Substitutions in a minibinder against SUMO

The target is small ubiquitin-related modifier (SUMO), a protein that cells attach to other proteins to regulate them. The binding site spans several strands, neighbouring loops and part of a helix, and is rich in acidic side chains.

Target sequence: MSDQEAKPSTEDLGDKKEGEYIKLKVIGQDSSEIHFKVKMTTHLKKLKESYCQRQGVPMNSLRFLFEGQRIADNHTPKELGMEEEDVIEVYQEQTGGHSTI

The starting design is a minibinder of 92 residues that meets the target with its first two helices: SAAEVRRQIRIYIESFQRRLEKYRRLKREAAALEAAGDFEEAEAVRELLRELKPMYLRKIPMKRRWLAERPPSALADEFAALLDELDREVRQ

Backbone model:
Amino acid sequence: MSDQEAKPSTEDLGDKKEGEYIKLKVIGQDSSEIHFKVKMTTHLKKLKESYCQRQGVPMNSLRFLFEGQRIADNHTPKELGMEEEDVIEVYQEQTGGHSTI
Amino acid sequence: SAAEVRRQIRIYIESFQRRLEKYRRLKREAAALEAAGDFEEAEAVRELLRELKPMYLRKIPMKRRWLAERPPSALADEFAALLDELDREVRQ
Repeated sequence: MSDQEAKPSTEDLGDKKEGEYIKLKVIGQDSSEIHFKVKMTTHLKKLKESYCQRQGVPMNSLRFLFEGQRIADNHTPKELGMEEEDVIEVYQEQTGGHSTI
Repeated sequence: SAAEVRRQIRIYIESFQRRLEKYRRLKREAAALEAAGDFEEAEAVRELLRELKPMYLRKIPMKRRWLAERPPSALADEFAALLDELDREVRQ
């Protein structure tokens, strides 16, 4: 089980001022907000896993969106054009929503 | 739903306001560093601006297109105006 990949390190007193990491806000439908610090080139899979673990739900029960685009496990903040304090929206995963029986 | 659309517009307004404020701040920072004779630091800030500009110019038409498919509203007007402000800011 991975430790922390995106925990905020906001207590940084100026000795880690690299532009390599950004803080992302993951907001659930209840308006709850969890912050993650991720490297611009790191796959977002661990952010999604960490969020699901904190919420006590399976990985496949939630979908993560950035500006309307679904975040795949291998997406990175850089290729999605994310920046400091950007918001990831979390929704319940819709499985098999076309049953009309 | 209408409520989900309004929530999304508010999220976008907040993120694009931060982008506009960031871009303006970086421009001011570069100017201040240059005025202080800190040319290497000023150039580092201008390099960041050069990287942000094409990213913002790509996002803006995408959001304008998304917004054009939404019902008219005061929030939609606010976001449209914000997109226009950012567009102008990165082009000047």

Every structure here is computed, and every verdict on binding comes from a prediction about the interface, not from a measurement. Each variant makes one substitution in the binder and is compared with the baseline, meaning the best design so far.

Variant 1. Problem: Is R18->H predicted to strengthen or weaken binding to the target? Solution: It is predicted to weaken it greatly. In the baseline, R18 on the binder's first helix rests against target E85 and hydrogen bonds to its backbone, although it also lies near the like charge of target K25. With histidine, the binder cannot be placed reliably on the target. Losing a long, positive side chain beside an acidic strand may be more than this particular design can absorb. We keep R18.

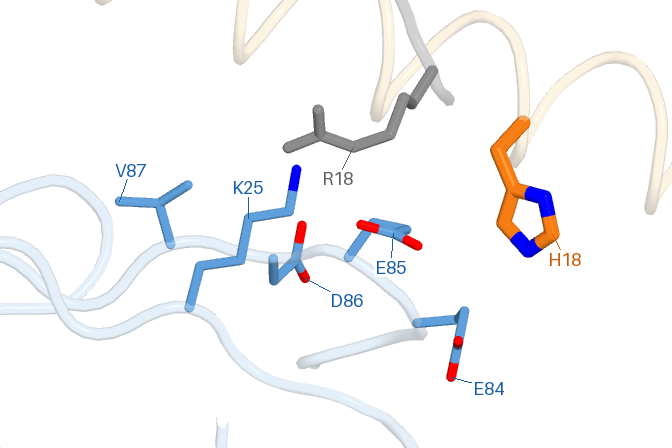
R18->H near target K25, E85 and D86, with the old side chain in gray, the new one in orange and the target's residues in blue. Dashes in these pictures mark polar contacts in a single prediction; the discussion ignores those that don't recur across predictions.

Variant 2. Problem: Does E4->K cost us anything in binding? Solution: No, predicted binding improves. E4, near the start of the first helix, only grazes target Y91, whereas lysine lies against it. Closer packing or a charge better suited to an acidic target could help here, though neither need be a general requirement of the position. K4 joins the baseline.

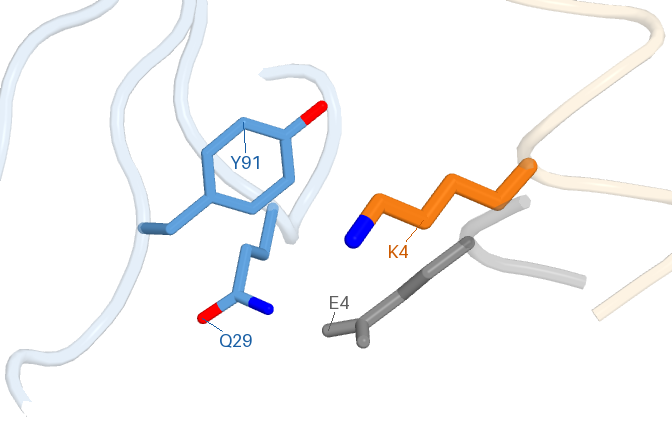
E4->K beside target Q29 and Y91.

Variant 3. Problem: A quick check on Q8->H: gain, loss, or wash? Solution: A predicted loss. Q8 on the first helix makes only faint contact with target E89 and Y91, and histidine hydrogen bonds to both. The contacts therefore do not explain the result, and they show that added hydrogen bonds need not make a better design. Q8 stays.

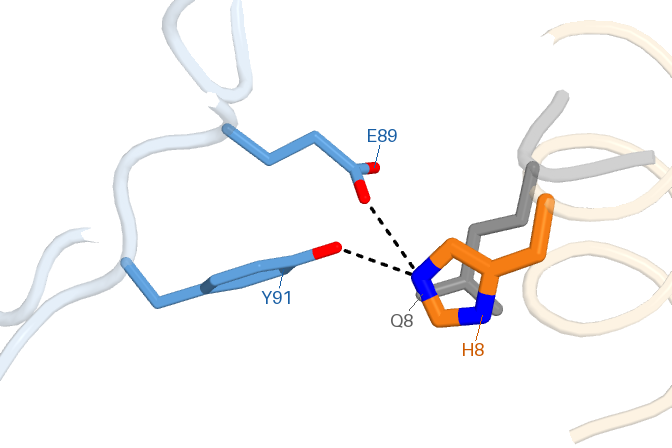
Q8->H beside target E89 and Y91.

Variant 4. Problem: Is the effect of K22->N on predicted affinity positive, negative, or null? Solution: Strongly negative. K22 on the first helix forms a salt bridge with target E83, and the asparagine variant has no dependable bound arrangement. Asparagine is shorter and uncharged, so it cannot replace that ion pair, which probably helps hold the binder against this acidic loop. We retain K22.

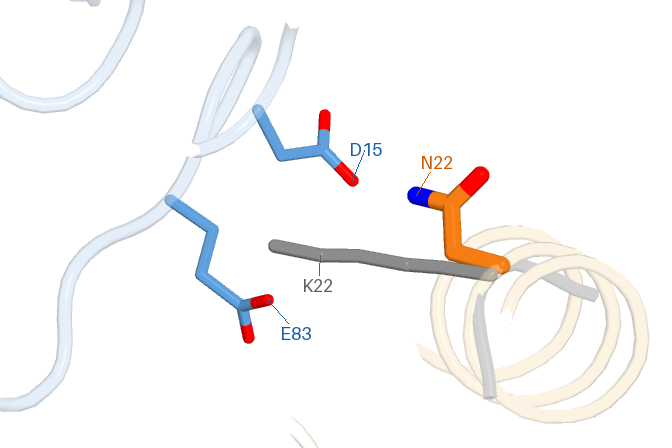
K22->N, with the variant laid onto the baseline's pose and target D15 and E83 drawn.

Variant 5. Problem: What consequence does K59->A have for binding? Solution: Modelled binding becomes much weaker. From the second helix, K59 forms a salt bridge with target E67, lies against target G81 and hydrogen bonds to the G81 backbone. Alanine has neither the reach nor the charged tip for this, which plausibly explains why the binder's placement becomes uncertain. K59 stays.

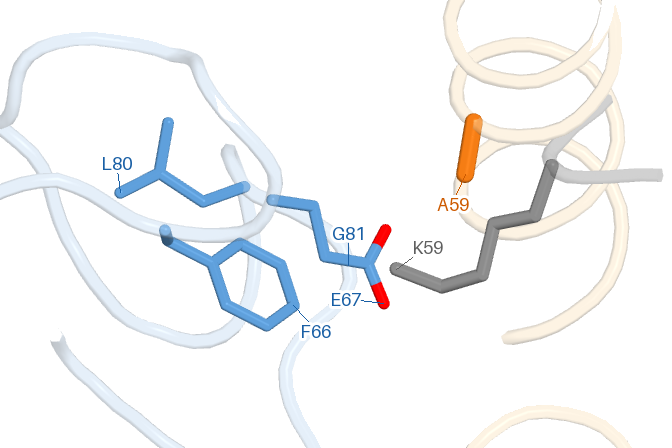
K59->A among target F66, E67, L80 and G81.

Variant 6. Problem: Should we worry about what Q8->S does to binding, or welcome it? Solution: Welcome it, as it is expected to enhance binding. Where glutamine only brushes target E89 and Y91, serine makes a hydrogen bond to E89. Histidine also bonds to E89 yet fares worse, so the advantage may lie in making that bond with a small side chain that is easy to accommodate. S8 is carried forward alongside K4.

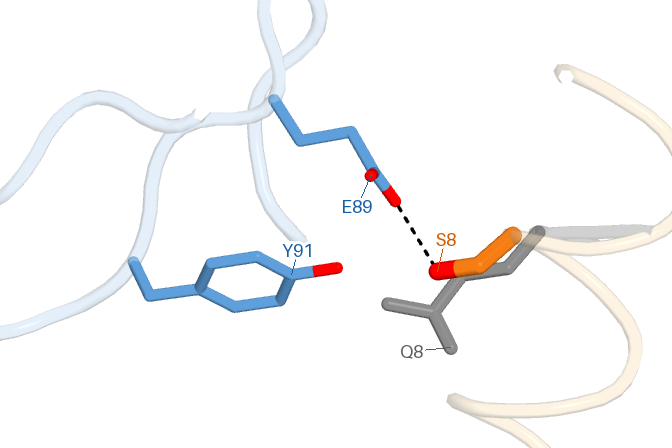
Q8->S beside target E89 and Y91.

Variant 7. Problem: Is K63->M predicted to strengthen or weaken binding? Solution: It is predicted to strengthen it. K63 on the second helix sits against target E67 and hydrogen bonds to its backbone, and methionine keeps only the packing. Elsewhere, binder Y12 gains packing and a hydrogen bond with target E89, and binder R19 gains a hydrogen bond to the backbone of target G81. Meanwhile, binder R7 loses a salt bridge with target E89, and binder M55 loses contact with target E83. A flexible, nonpolar side chain may let the helices settle more favorably, though no single contact can take the credit. M63 enters the baseline with K4 and S8.

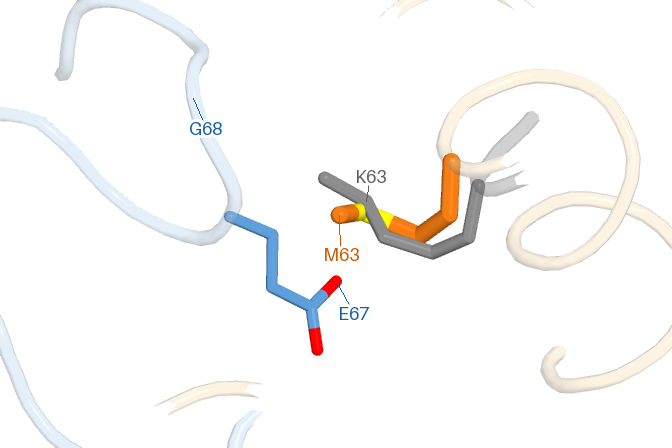
K63->M beside target E67 and G68.

Variant 8. Problem: Does M55->Y cost us anything in binding? Solution: No cost, and no clear gain; predicted binding holds. M55 on the second helix rests on target G81. Tyrosine keeps that contact, extends across target K78 and E79, and hydrogen bonds to the K78 backbone. The contacts do not reveal why this wider footprint brings no benefit. We keep M55.

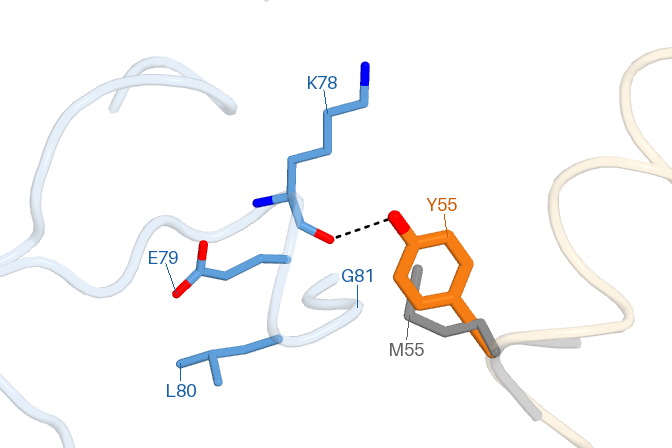
M55->Y beside target K78, E79, L80 and G81.

Variant 9. Problem: A quick check on K4->A: gain, loss, or wash? Solution: A predicted wash. Alanine only skims target Y91, against which lysine packs. Binder M55 regains contact with target E83, while binder R19 loses its hydrogen bond to the backbone of target G81. Despite the earlier gain from lysine, this baseline does not seem to depend on its packing. K4 remains.

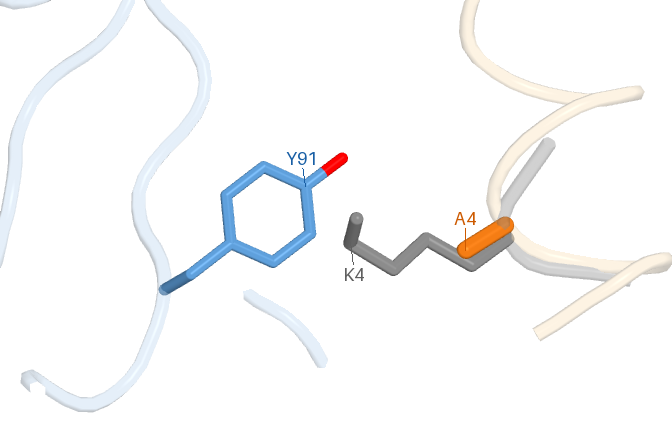
K4->A beside target Y91.

Variant 10. Problem: Is the effect of R7->K on computed affinity positive, negative, or null? Solution: Roughly null. R7 on the first helix hydrogen bonds to target S31 and Y91 and to the backbone of target G28. Lysine, with its smaller charged tip, keeps only the bond to S31, while binder S8 picks up one to Y91. The retained charge and the new serine bond may cushion the change. R7 stays.

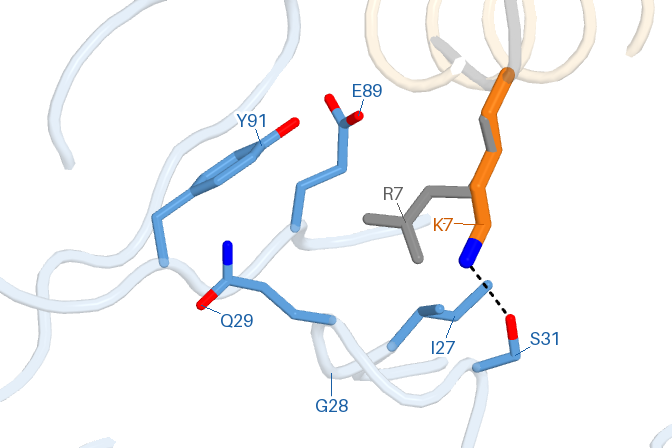
R7->K among target G28, S31, E89 and Y91.

Variant 11. Problem: What consequence does L52->F have for binding? Solution: Essentially none; predicted binding is about the same. Leucine and phenylalanine at this spot on the second helix both scarcely reach target E83. The position appears too peripheral for a larger hydrophobic group to matter. We retain L52.

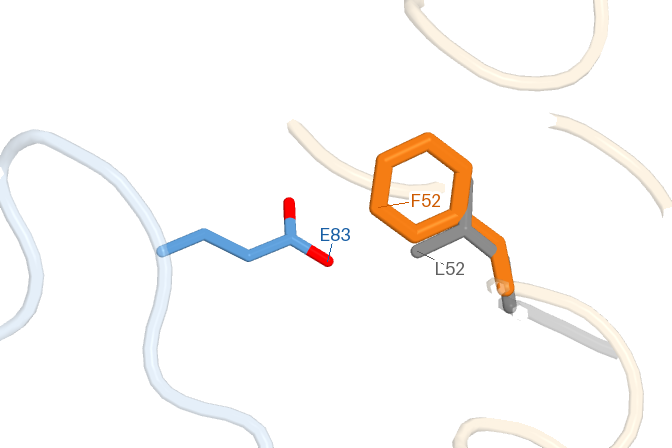
L52->F near target E83.

Variant 12. Problem: Should we worry about what Y12->F does to binding, or welcome it? Solution: Neither, as it seems to leave modelled binding alone. Y12 on the first helix lies against target E67 and E89, and hydrogen bonds to E89 and the backbone of target G68. Phenylalanine lacks the hydroxyl and keeps only the packing against E67. Binder R7 gains a salt bridge with target E89, while binder R19 loses its own with target E67. The ring may be sufficient here, or the shifts may offset each other. Y12 stays.

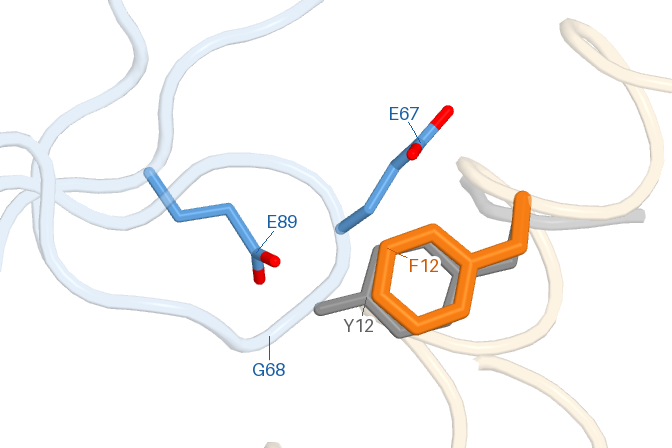
Y12->F beside target E67, G68 and E89.

Variant 13. Problem: Is K4->E predicted to strengthen or weaken binding? Solution: Neither; predicted binding stays about the same. The restored glutamate now packs against target Y91 and hydrogen bonds to target Q29. Binder S8 gains a hydrogen bond to Y91, binder M55 touches target E83, and binder R19 gives up its bond to the backbone of target G81. Reversing the substitution of variant 2 thus does not reverse its outcome, perhaps because glutamate sits better once S8 and M63 are present. We keep K4.

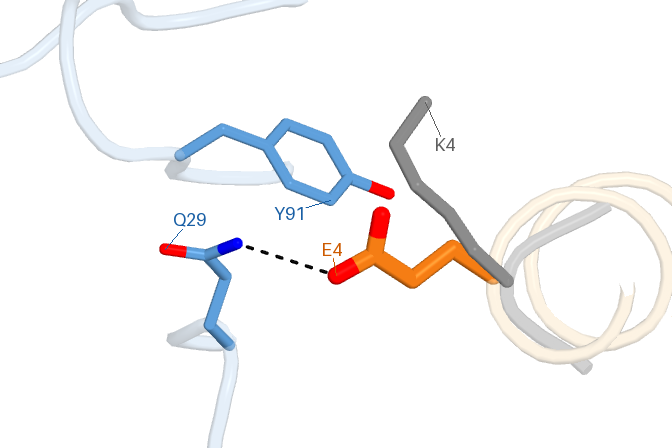
K4->E beside target Q29 and Y91.

Variant 14. Problem: Does K4->Q cost us anything in binding? Solution: No cost; binding is expected to hold. Glutamine lies against target Y91 as lysine does. Again, binder M55 gains contact with target E83 and binder R19 loses its bond to the backbone of target G81. Positive, negative and neutral side chains all perform similarly here, so charge at binder position 4 seems unimportant in this baseline. K4 remains.

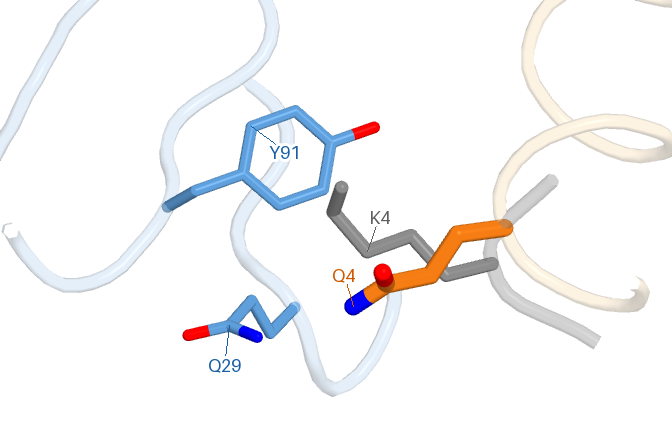
K4->Q beside target Q29 and Y91.

Variant 15. Problem: A quick check on R18->H in the present baseline: gain, loss, or wash? Solution: A predicted wash. Binder R18 now forms a salt bridge with target D86, in addition to its packing and backbone hydrogen bond at target E85. Histidine makes no lasting contact with the target, and binder M55 and R19 shift as they do in variant 14. The same substitution is very damaging in variant 1, which suggests that E4->K + Q8->S + K63->M together make the interface less reliant on this arginine. R18 stays.

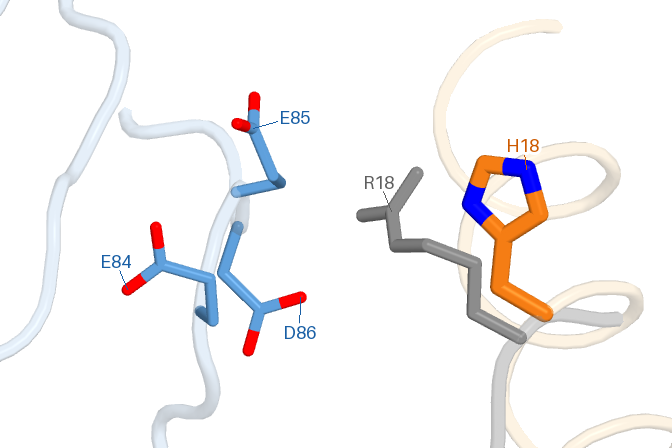
R18->H beside target E84, E85 and D86.

Variant 16. Problem: Is the effect of E14->A on predicted affinity positive, negative, or null? Solution: About null. Neither glutamate nor alanine at this position on the first helix keeps up any contact with the target. Removing a negative charge that does not engage the acidic site apparently achieves little. We keep E14.

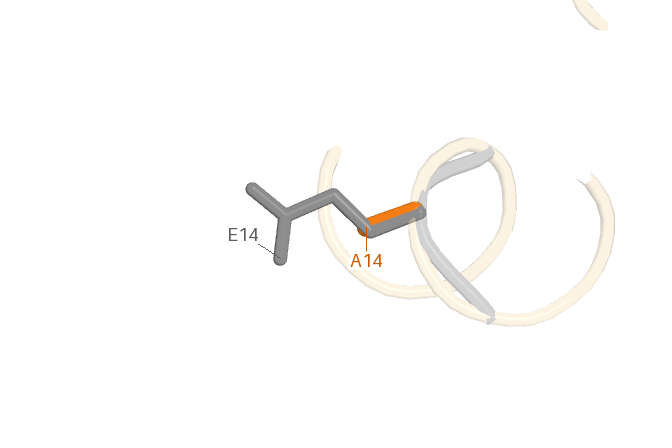
E14->A, with no target residue close enough to be drawn.

The best design overall is variant 7, which carries E4->K + Q8->S + K63->M. It is predicted to bind far better than the starting design, and its interface is modelled with confidence.

Final sequence: SAAKVRRSIRIYIESFQRRLEKYRRLKREAAALEAAGDFEEAEAVRELLRELKPMYLRKIPMMRRWLAERPPSALADEFAALLDELDREVRQ

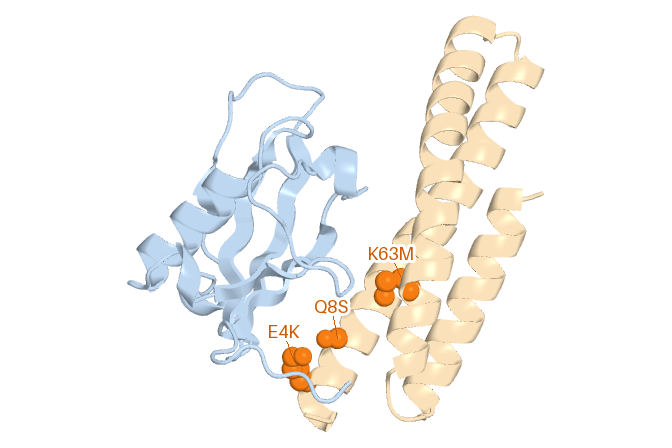
The whole final complex, with the target in pale blue, the binder in pale orange and the side chains from E4->K + Q8->S + K63->M as orange spheres.

The predictions favor a binder that meets SUMO's acidic loops with long, positive side chains. Binder K22 pairs with target E83, and binder K59 engages target E67 and the backbone at L80 and G81. Binder R19 forms salt bridges with target E67, E83 and D86, binder Y56 hydrogen bonds to target E83, and binder I11 covers target V87 and E89, though no variant tests these binder positions.

Around this core, the predictions favor a small polar serine at binder position 8, facing target E89, and methionine over lysine at binder position 63, against target E67. An acidic neighbour thus does not always call for a positive charge. In the final design, either tyrosine or phenylalanine serves at binder position 12 and either arginine or lysine at 7, while positions 4, 14, 52 and 55 tolerate the alternatives tried.

The predictions argue against short, uncharged replacements for binder K22 and K59, and against histidine at position 8. Arginine remains the safer choice at binder position 18, since histidine is tolerated there only in the improved design. Extra contacts alone are a poor reason to adopt a substitution, and each one needs judging in the design that will carry it.